Interviewer: The target is an HTH cro/C1-type domain-containing protein from Acidobacteriota.

Target sequence: MTDKVKELRKSKGLTQKEFADILGININTVAQAESYRQNYTIKLLRKISEKFNVPMRWFFDEPGDLDDTGVYKILDRFDYKKKTKVKEIVERLDKAEIDDIDVIIQLLDKLTRK

Starting binder: SRILRQLRSLARNVGNPLARRYVRKAISIVEMMERDGTKDPDVAGLVKENIAKVTVLVFYDAANS

Here is the predicted structure of the unmutated complex.
Amino acid sequence: MTDKVKELRKSKGLTQKEFADILGININTVAQAESYRQNYTIKLLRKISEKFNVPMRWFFDEPGDLDDTGVYKILDRFDYKKKTKVKEIVERLDKAEIDDIDVIIQLLDKLTRK
Amino acid sequence: SRILRQLRSLARNVGNPLARRYVRKAISIVEMMERDGTKDPDVAGLVKENIAKVTVLVFYDAANS
């Protein structure tokens, strides 16, 4: 994520000081993040996202990540019964509060212990 | 936290390197939320998206093992 923020700053042609000034933050915050001494907070990432009109997910995307198209291609290789079960689990994940997903994580762990 | 303990156990047990990568990403994001004391909806959604990818891959591997 820090490399993504630095990439964004450079793509706009901004110095660390100019970037900090636009965000209303101390230049030391930018310098420490770019030297990997301290990560940006989520609140600061939100501010960057809003100021530069970049979706929050972009900061967490990495080369080689499976996108939605790749996921659907895998799903298409399942038989109907398994595809339906996997889709049900994914829908429950989407609707659940983050604190309530532990049951699904436990299921996955159990399936992998073989 | 309980979620982190469960995710770390899953990371140790999943054999698929791609699935393990998504488990580790989910761990990293949860650690950020807990450290910062913030549950940003889009960031929480990213955790769930990574776990959804793990789900698909775990079921795929189970079918082909």
């Amino acid at each position: 994520m820090t490399d993504k923020v630095k990439e964004l700053r450079k793509s706009k042609g901004l110095t660390q000081k100019e970037f900090a000034d636009i965000l209303g933050i101390n230049i030391n915050t930018v310098a420490q993040a770019e030297s990997y001494r301290q990560n940006y907070t989520i609140k600061l990432l939100r501010k960057i996202s809003e100021k530069f009109n970049v979706p929050m997910r972009w900061f967490f995307d990495e080369p080689g990540d499976l996108d939605d198209t790749g996921v659907y291609k895998i799903l298409d290789r399942f038989d109907y019964k398994k595809k339906t079960k996997v889709k049900e689990i994914v829908e429950r994940l989407d609707k659940a509060e983050i604190d309530d997903i532990d049951v699904i994580i436990q299921l996955l762990d159990k399936l992998t212990r073989k | 936290s309980r979620i982190l303990r469960q995710l770390r156990s899953l990371a140790r047990n999943v054999g698929n390197p791609l699935a393990r990568r998504y488990v580790r990403k989910a761990i990293s994001i949860v650690e950020m939320m807990e450290r910062d004391g913030t549950k940003d909806p889009d960031v929480a959604g990213l955790v769930k998206e990574n776990i959804a990818k793990v789900t698909v891959l775990v079921f795929y591997d189970a079918a082909n093992s």

Every structure and outcome here is a computed prediction, not an assay result.

The first mutant is Asp36Asn+Val47Ile. In the binder's helix 2, Asp36 touches target Thr41 and hydrogen-bonds to Ile42's backbone; Val47, in helix 3, meets target Ile98. Does the pair help or hurt?

Designer: Neither, by prediction, so the starting binder remains the baseline. Asn36 keeps the hydrogen bond, which apparently needs no charge, and Ile47 still meets Ile98.

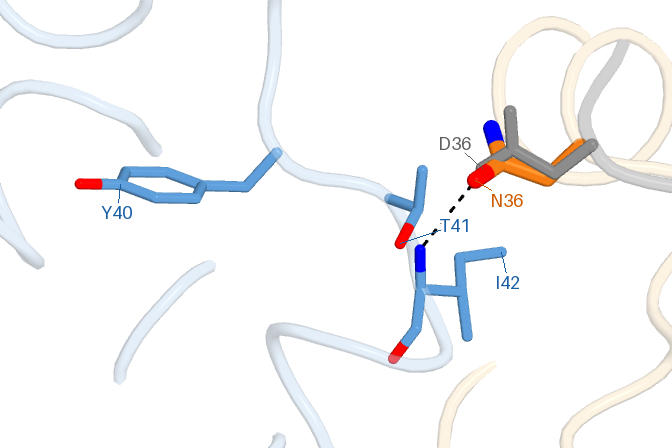
Asp36Asn beside target Tyr40, Thr41 and Ile42, with the old side chain gray, the new orange and the target's residues blue. Here and below, any dashes link polar atoms that lie close in one sampled model; only those that persist from model to model count as bonds in the text.

Interviewer: Asp36Glu+Ala44Ile lengthens that same acid and enlarges a helix 3 alanine that grazes target Ile98. Does it cost us any binding?

Designer: No cost; predicted binding holds, and the baseline stays. Glu36 preserves the backbone bond and Ile44 rests against Ile98, but the added nonpolar contact brings no evident gain.

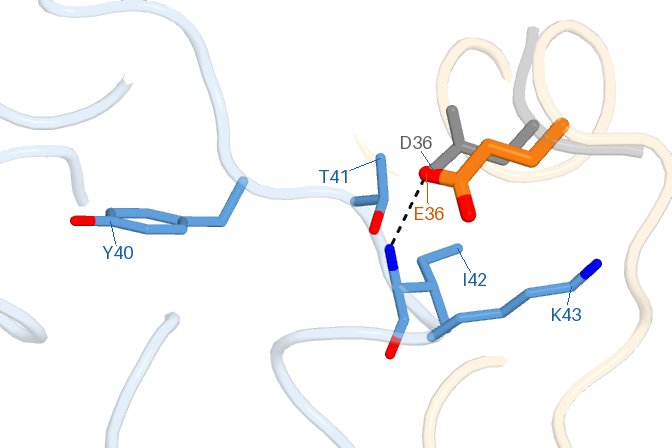
Asp36Glu with target Tyr40, Thr41, Ile42 and Lys43.

Interviewer: Gln6, in helix 1, lies against target Asp102, Ile105 and Gln106. Would Gln6Ile strengthen the grip?

Designer: No, modelled binding stays roughly where it was, so we keep glutamine. Ile6 reaches Ile105 and Gln106 but leaves Asp102. Simply making this position hydrophobic seems insufficient.

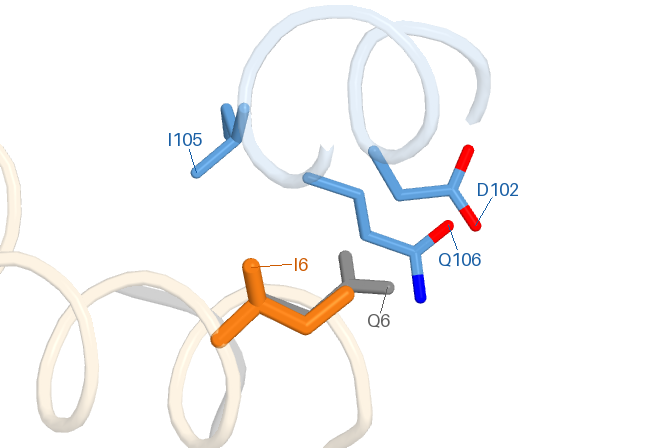
Gln6Ile with target Asp102, Ile105 and Gln106.

Interviewer: Asp36Ser+Ala63Leu shortens the residue bonded to target Ile42 and enlarges Ala63, which touches target Lys82 from the end of helix 3. Help or hurt?

Designer: Neither, computationally; the baseline stands. Ser36 touches Ile42 without the hydrogen bond, while Leu63 adds target Phe78. Either the bond matters little or the changes offset each other.

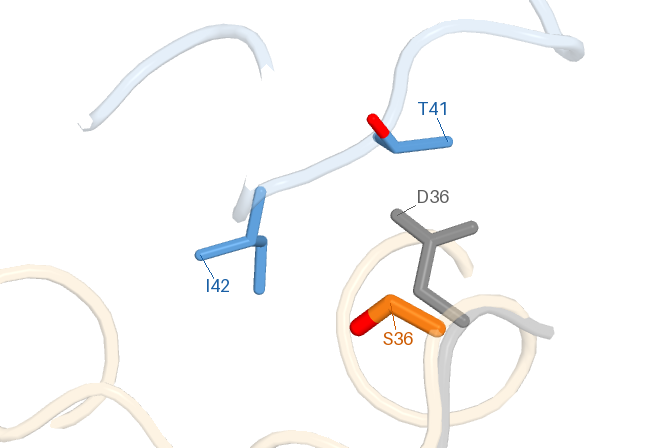
Asp36Ser near target Thr41 and Ile42.

Interviewer: Tyr60, in helix 3, lies against target Ile74, Arg77 and Phe78 and hydrogen-bonds to the arginine. Does Tyr60Asp cost us anything?

Designer: No, it gains predicted binding and becomes the baseline. Asp60 still touches Ile74 and Phe78, and forms a salt bridge with Arg77. Pairing opposite charges probably serves this spot better than an aromatic ring does.

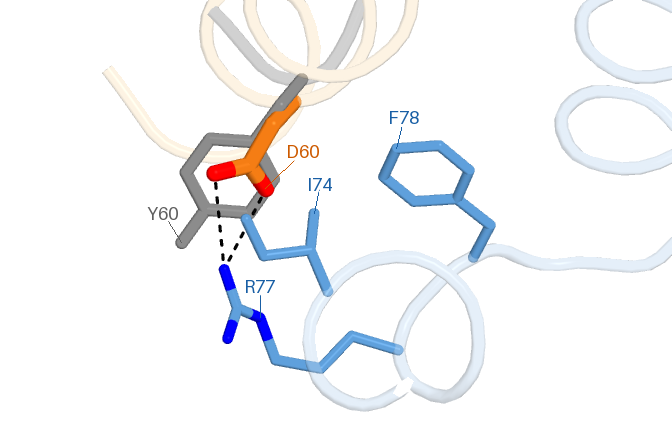
Tyr60Asp with target Ile74, Arg77 and Phe78.

Interviewer: Gln6Asn+Lys39Glu shortens the glutamine over target Ile105 and reverses the charge of a loop lysine that touches target Ile98 and pairs with Asp99. Would it tighten the hold?

Designer: No, computed binding is about the same, and neither swap is kept. Asn6 hydrogen-bonds to target Asp102, while Glu39 makes no lasting contact. The lysine's salt bridge looks dispensable, at least in this combination.

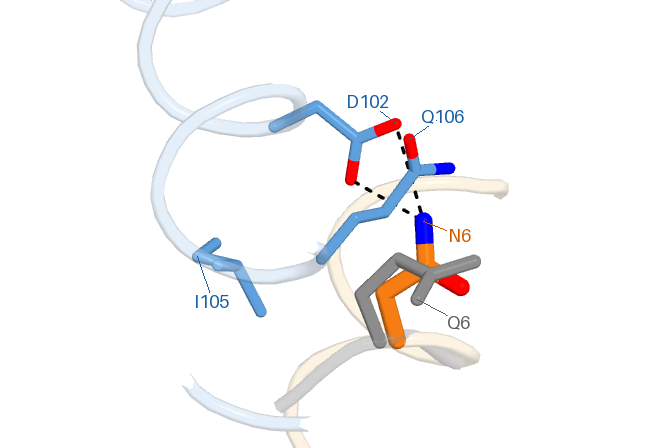
Gln6Asn beside target Asp102, Ile105 and Gln106.

Interviewer: In helix 3, Val43 meets target Ile42 and Phe60, and Glu49 pairs with target Arg57. Does Val43Met+Glu49Trp help or hurt?

Designer: Neither, in the prediction, so the baseline is unchanged. Met43 extends to target Met56, and Trp49 trades the salt bridge for contact with target Asp68 and Val71. New surface may just compensate for the lost charge pair.

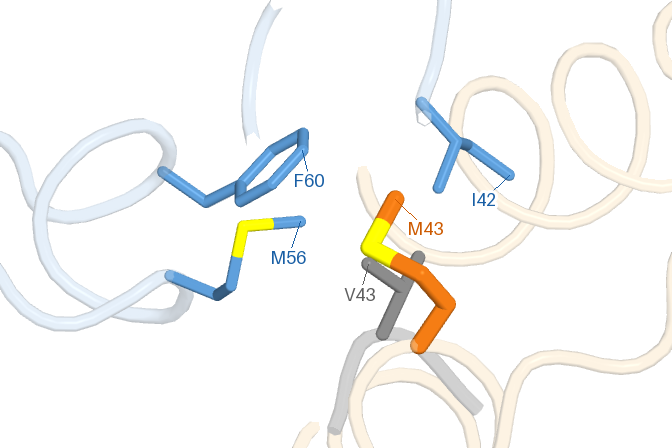
Val43Met with target Ile42, Met56 and Phe60.

Interviewer: On the same helix, Leu46 touches target Arg57 and Phe60, and Ala52 touches Val90. Does Leu46Tyr+Ala52Lys sacrifice any binding?

Designer: No, it is expected to hold level, and we keep the baseline. Tyr46 adds target Met56 and a hydrogen bond to Arg57's backbone; Lys52 pairs with target Asp94. Meanwhile binder Asp42 loses Met56 and Lys48 loses its bond to Asp94, so contacts may mostly be changing hands.

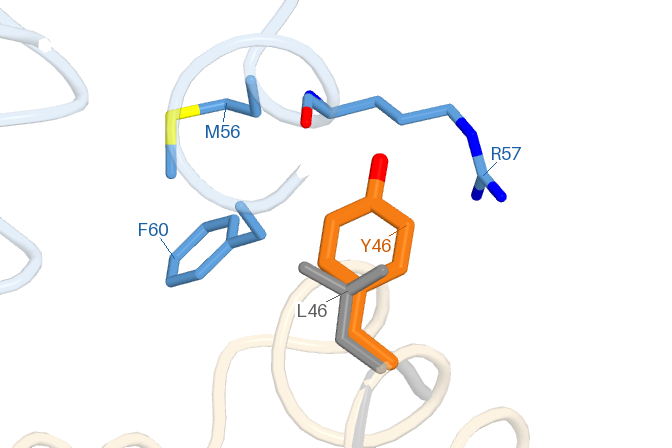
Leu46Tyr with target Met56, Arg57 and Phe60.

Interviewer: Tyr22, in helix 2, lies along target Asp65 and Leu66 and bonds to the latter's backbone. Thr55, in helix 3, meets target Ile89 and Leu108. Would Tyr22Lys+Thr55Arg strengthen the grip?

Designer: No, it weakens the modelled grip and is dropped. Lys22 abandons those loop contacts for a salt bridge with target Asp68, and Arg55 puts a charge beside the same hydrophobic residues threonine met. Either could be responsible.

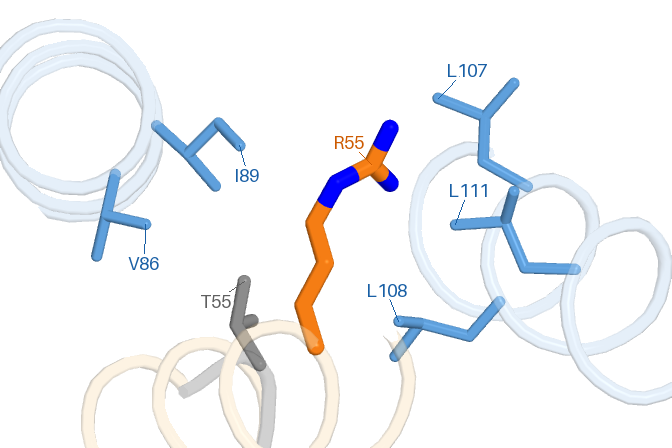
Thr55Arg amid target Val86, Ile89, Leu107, Leu108 and Leu111.

Interviewer: Ile3, in helix 1, touches target Asp99, and Lys53, in helix 3, hydrogen-bonds to target Leu66's backbone. Does Ile3Met+Lys53Tyr help or hurt?

Designer: It hurts predicted binding, so the baseline stays. Met3 moves to target Ile101 and Ile105, while Tyr53 leaves Leu66 for Asp68 and Val71. Binder Gln6 and Leu10 also lose Ile105. The lost backbone bond or a looser helix 1 might explain it.

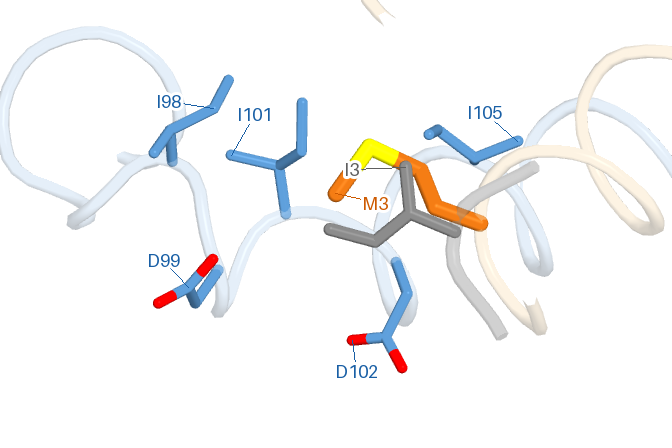
Ile3Met with target Ile98, Asp99, Ile101, Asp102 and Ile105.

Interviewer: Gln6Leu+Ala62Leu changes the glutamine against target Asp102, Ile105 and Gln106, plus a helix 3 alanine with no persistent contact. Is there a cost?

Designer: No, computed binding improves, and this is the new baseline. Leu6 keeps glutamine's partners, including the Asp102 that isoleucine missed, so its shape may suit this surface. Leu62 only brushes target Lys82 and Leu111, though binder Val58 regains Leu111. The credit belongs to the pair.

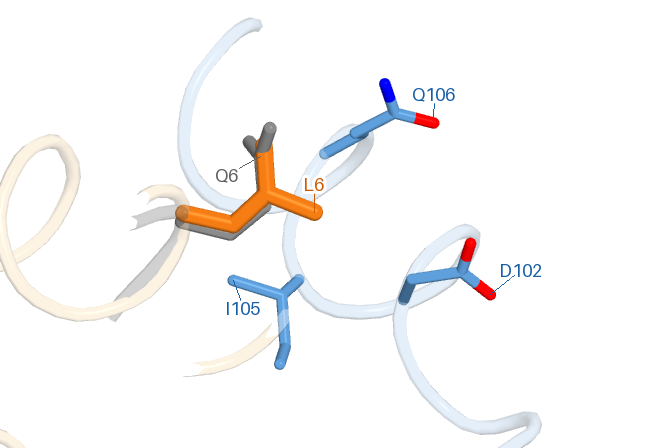
Gln6Leu against target Asp102, Ile105 and Gln106.

Interviewer: Ile3 still touches target Asp99. Arg21, in helix 2, pairs with target Asp65 and bonds to Pro63's backbone. Would Ile3Lys+Arg21Trp strengthen binding?

Designer: Yes, the prediction is stronger, and both swaps join the baseline. Lys3 bonds to target Ile98's backbone and forms a salt bridge with Asp102. Trp21 lies across target Glu62, Gly64 and Asp65, and binder Tyr22 gains a hydrogen bond to Asp65. A broad ring may suit that loop, although this mutant can't separate the swaps.

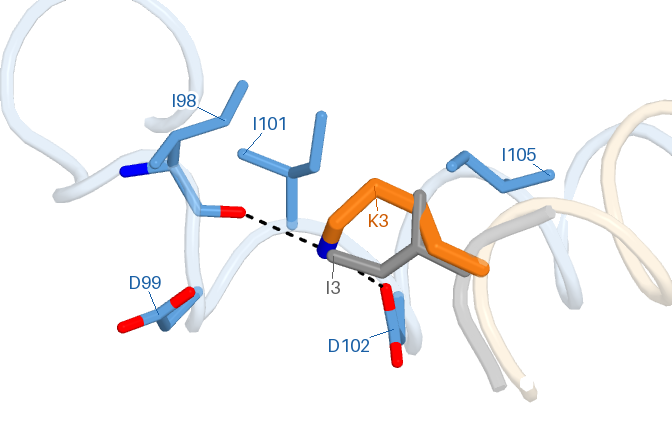
Ile3Lys near target Ile98, Asp99, Ile101, Asp102 and Ile105.

Interviewer: Leu6Gln+Trp21Arg restores the starting residues where leucine covers target Asp102, Ile105 and Gln106 and tryptophan covers that loop. Help or hurt?

Designer: It hurts badly in the model and is discarded. Gln6 retains only Ile105. Arg21 pairs with Asp65 and bonds to Gly64's backbone, but binder Tyr22 loses its bond to Asp65. At least one of Leu6 and Trp21 appears important, perhaps for the surface it buries.

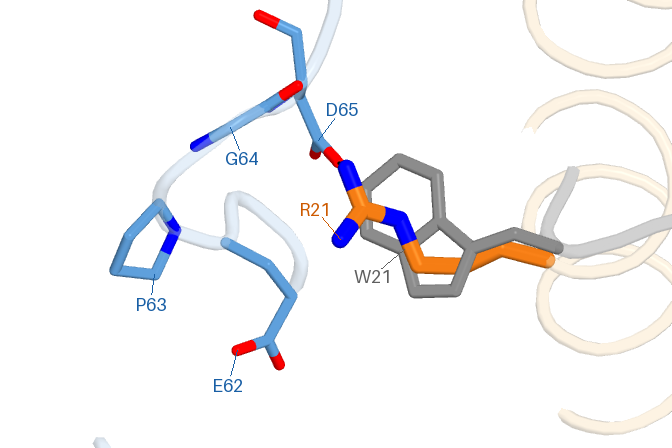
Trp21Arg beside target Glu62, Pro63, Gly64 and Asp65.

Interviewer: Does Lys3Met, replacing the lysine linked to target Ile98 and Asp102, cost us anything?

Designer: No cost; predicted binding holds, and lysine stays. Met3 nestles against target Ile98 and Ile101 with neither the salt bridge nor the hydrogen bond. The charge seems optional, which points toward Trp21 as the source of the earlier gain.

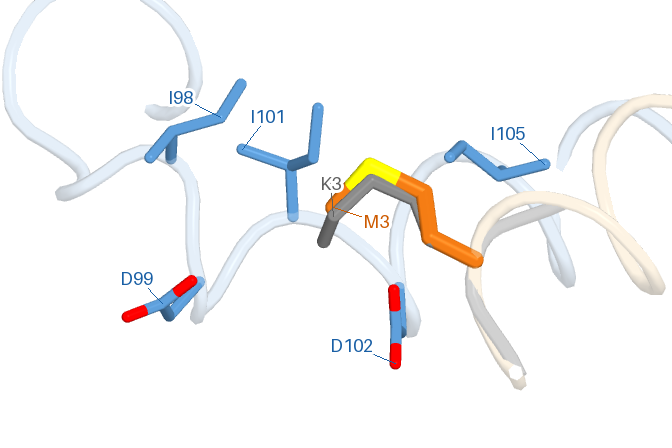
Lys3Met with target Ile98, Asp99, Ile101, Asp102 and Ile105.

Interviewer: Binder Asp60 touches target Ile74 and Phe78 and pairs with Arg77. Would Asp60Ile firm up the grip?

Designer: No, the expected grip weakens, so aspartate stays. Ile60 keeps the hydrophobic neighbors but cannot form the salt bridge. With both tyrosine and isoleucine trailing aspartate, the negative charge is probably what counts.

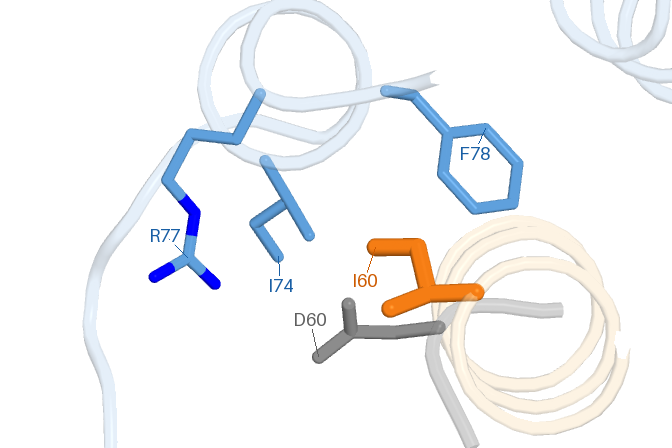
Asp60Ile beside target Ile74, Arg77 and Phe78.

Interviewer: Tyr22 and Lys53 each engage target Asp65 and the backbone of Leu66. Does Tyr22His+Lys53Ala help or hurt?

Designer: It hurts, by prediction, and is set aside. His22 merely skims target Val71, and Ala53 also touches Val71; both let go of Asp65 and Leu66. Every mutant altering either position has fallen behind, suggesting that holding this loop matters, though neither was changed alone.

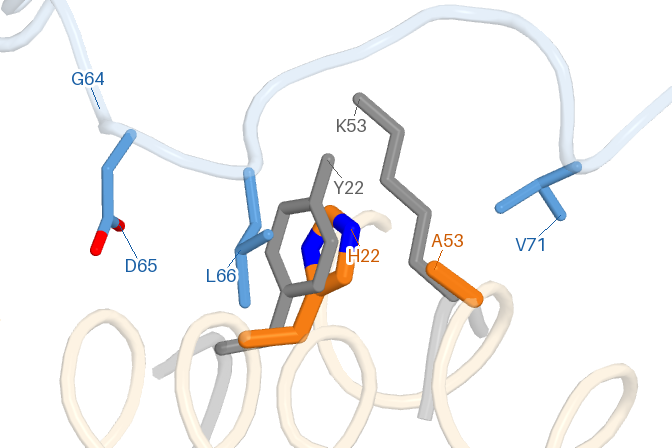
Tyr22His+Lys53Ala with target Gly64, Asp65, Leu66 and Val71.

Interviewer: Leu6 spans target Asp102, Ile105 and Gln106, while the binder's loop residue Asp40 touches target Ile42 and pairs with Arg46. Does Leu6Met+Asp40Asn cost us binding?

Designer: Yes, modelled binding is lost, and the baseline stands. Met6 misses Ile105. Neutral Asn40 gives up the salt bridge, and binder Asp42 loses its own with Arg46. Poorer packing and lost charge pairing are both plausible causes.

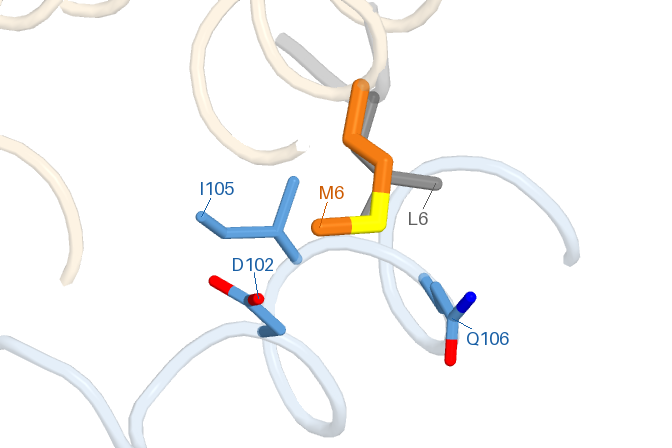
Leu6Met near target Asp102, Ile105 and Gln106.

Interviewer: Lys48, in helix 3, hydrogen-bonds to the backbones of target Leu93, Asp94 and Ala96 and touches Ile101. Leu62 brushes target Lys82 and Leu111. Would Lys48Ile+Leu62Trp strengthen the grip?

Designer: No, it weakens the predicted grip sharply, and neither swap is kept. Ile48 touches only Leu93, and Trp62 just grazes Lys82. Lysine's amino group probably caps exposed carbonyls at the end of a target helix, which isoleucine cannot do, though the bulky tryptophan may share the blame.

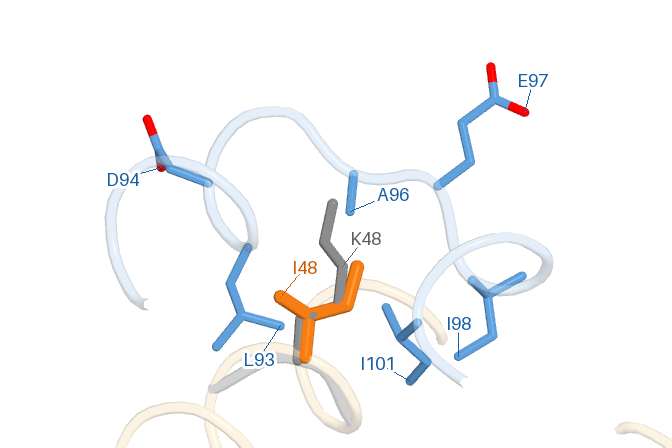
Lys48Ile with target Leu93, Asp94, Ala96, Glu97, Ile98 and Ile101.

Interviewer: Which design comes out best overall?

Designer: The one carrying Ile3Lys+Gln6Leu+Arg21Trp+Tyr60Asp+Ala62Leu. It is predicted to bind far better than the start, with a confidently modelled interface.

Final binder: SRKLRLLRSLARNVGNPLARWYVRKAISIVEMMERDGTKDPDVAGLVKENIAKVTVLVFDDLANS

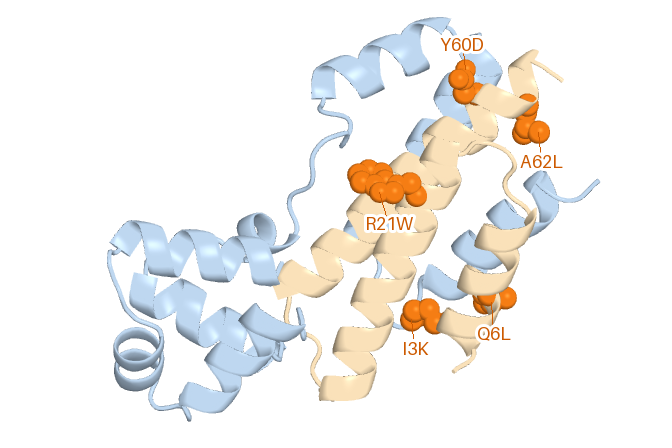
The final complex, with the target pale blue, the binder pale orange and side chains that differ from the start as orange spheres.

Interviewer: What does this target want from a binder?

Designer: The predictions favor hydrophobic contact secured by well-placed polar groups. Binder Leu6, Leu7 and Leu10 cover the target helix bearing Ile105 and Leu108, while Phe59 sits among target Phe78, Val86, Ile89 and Leu111. Of those binder positions only 6 was varied, and leucine features in the best design.

The clearest preference is an acid at binder position 60, facing target Arg77. Paired swaps also favor tryptophan at 21, with Tyr22 and Lys53 holding the target's Asp65 and Leu66, lysine at 48 for backbone hydrogen bonds, and, more tentatively, an acid at 40 for target Arg46. Position 3 accepts lysine or methionine, and 36 tolerates several polar residues.

The predictions argue against removing those anchors and, less certainly, against arginine at 55 or tryptophan at 62. Extra bulk at 43, 44, 46, 47 or 63 brought no evident benefit in the combinations tried.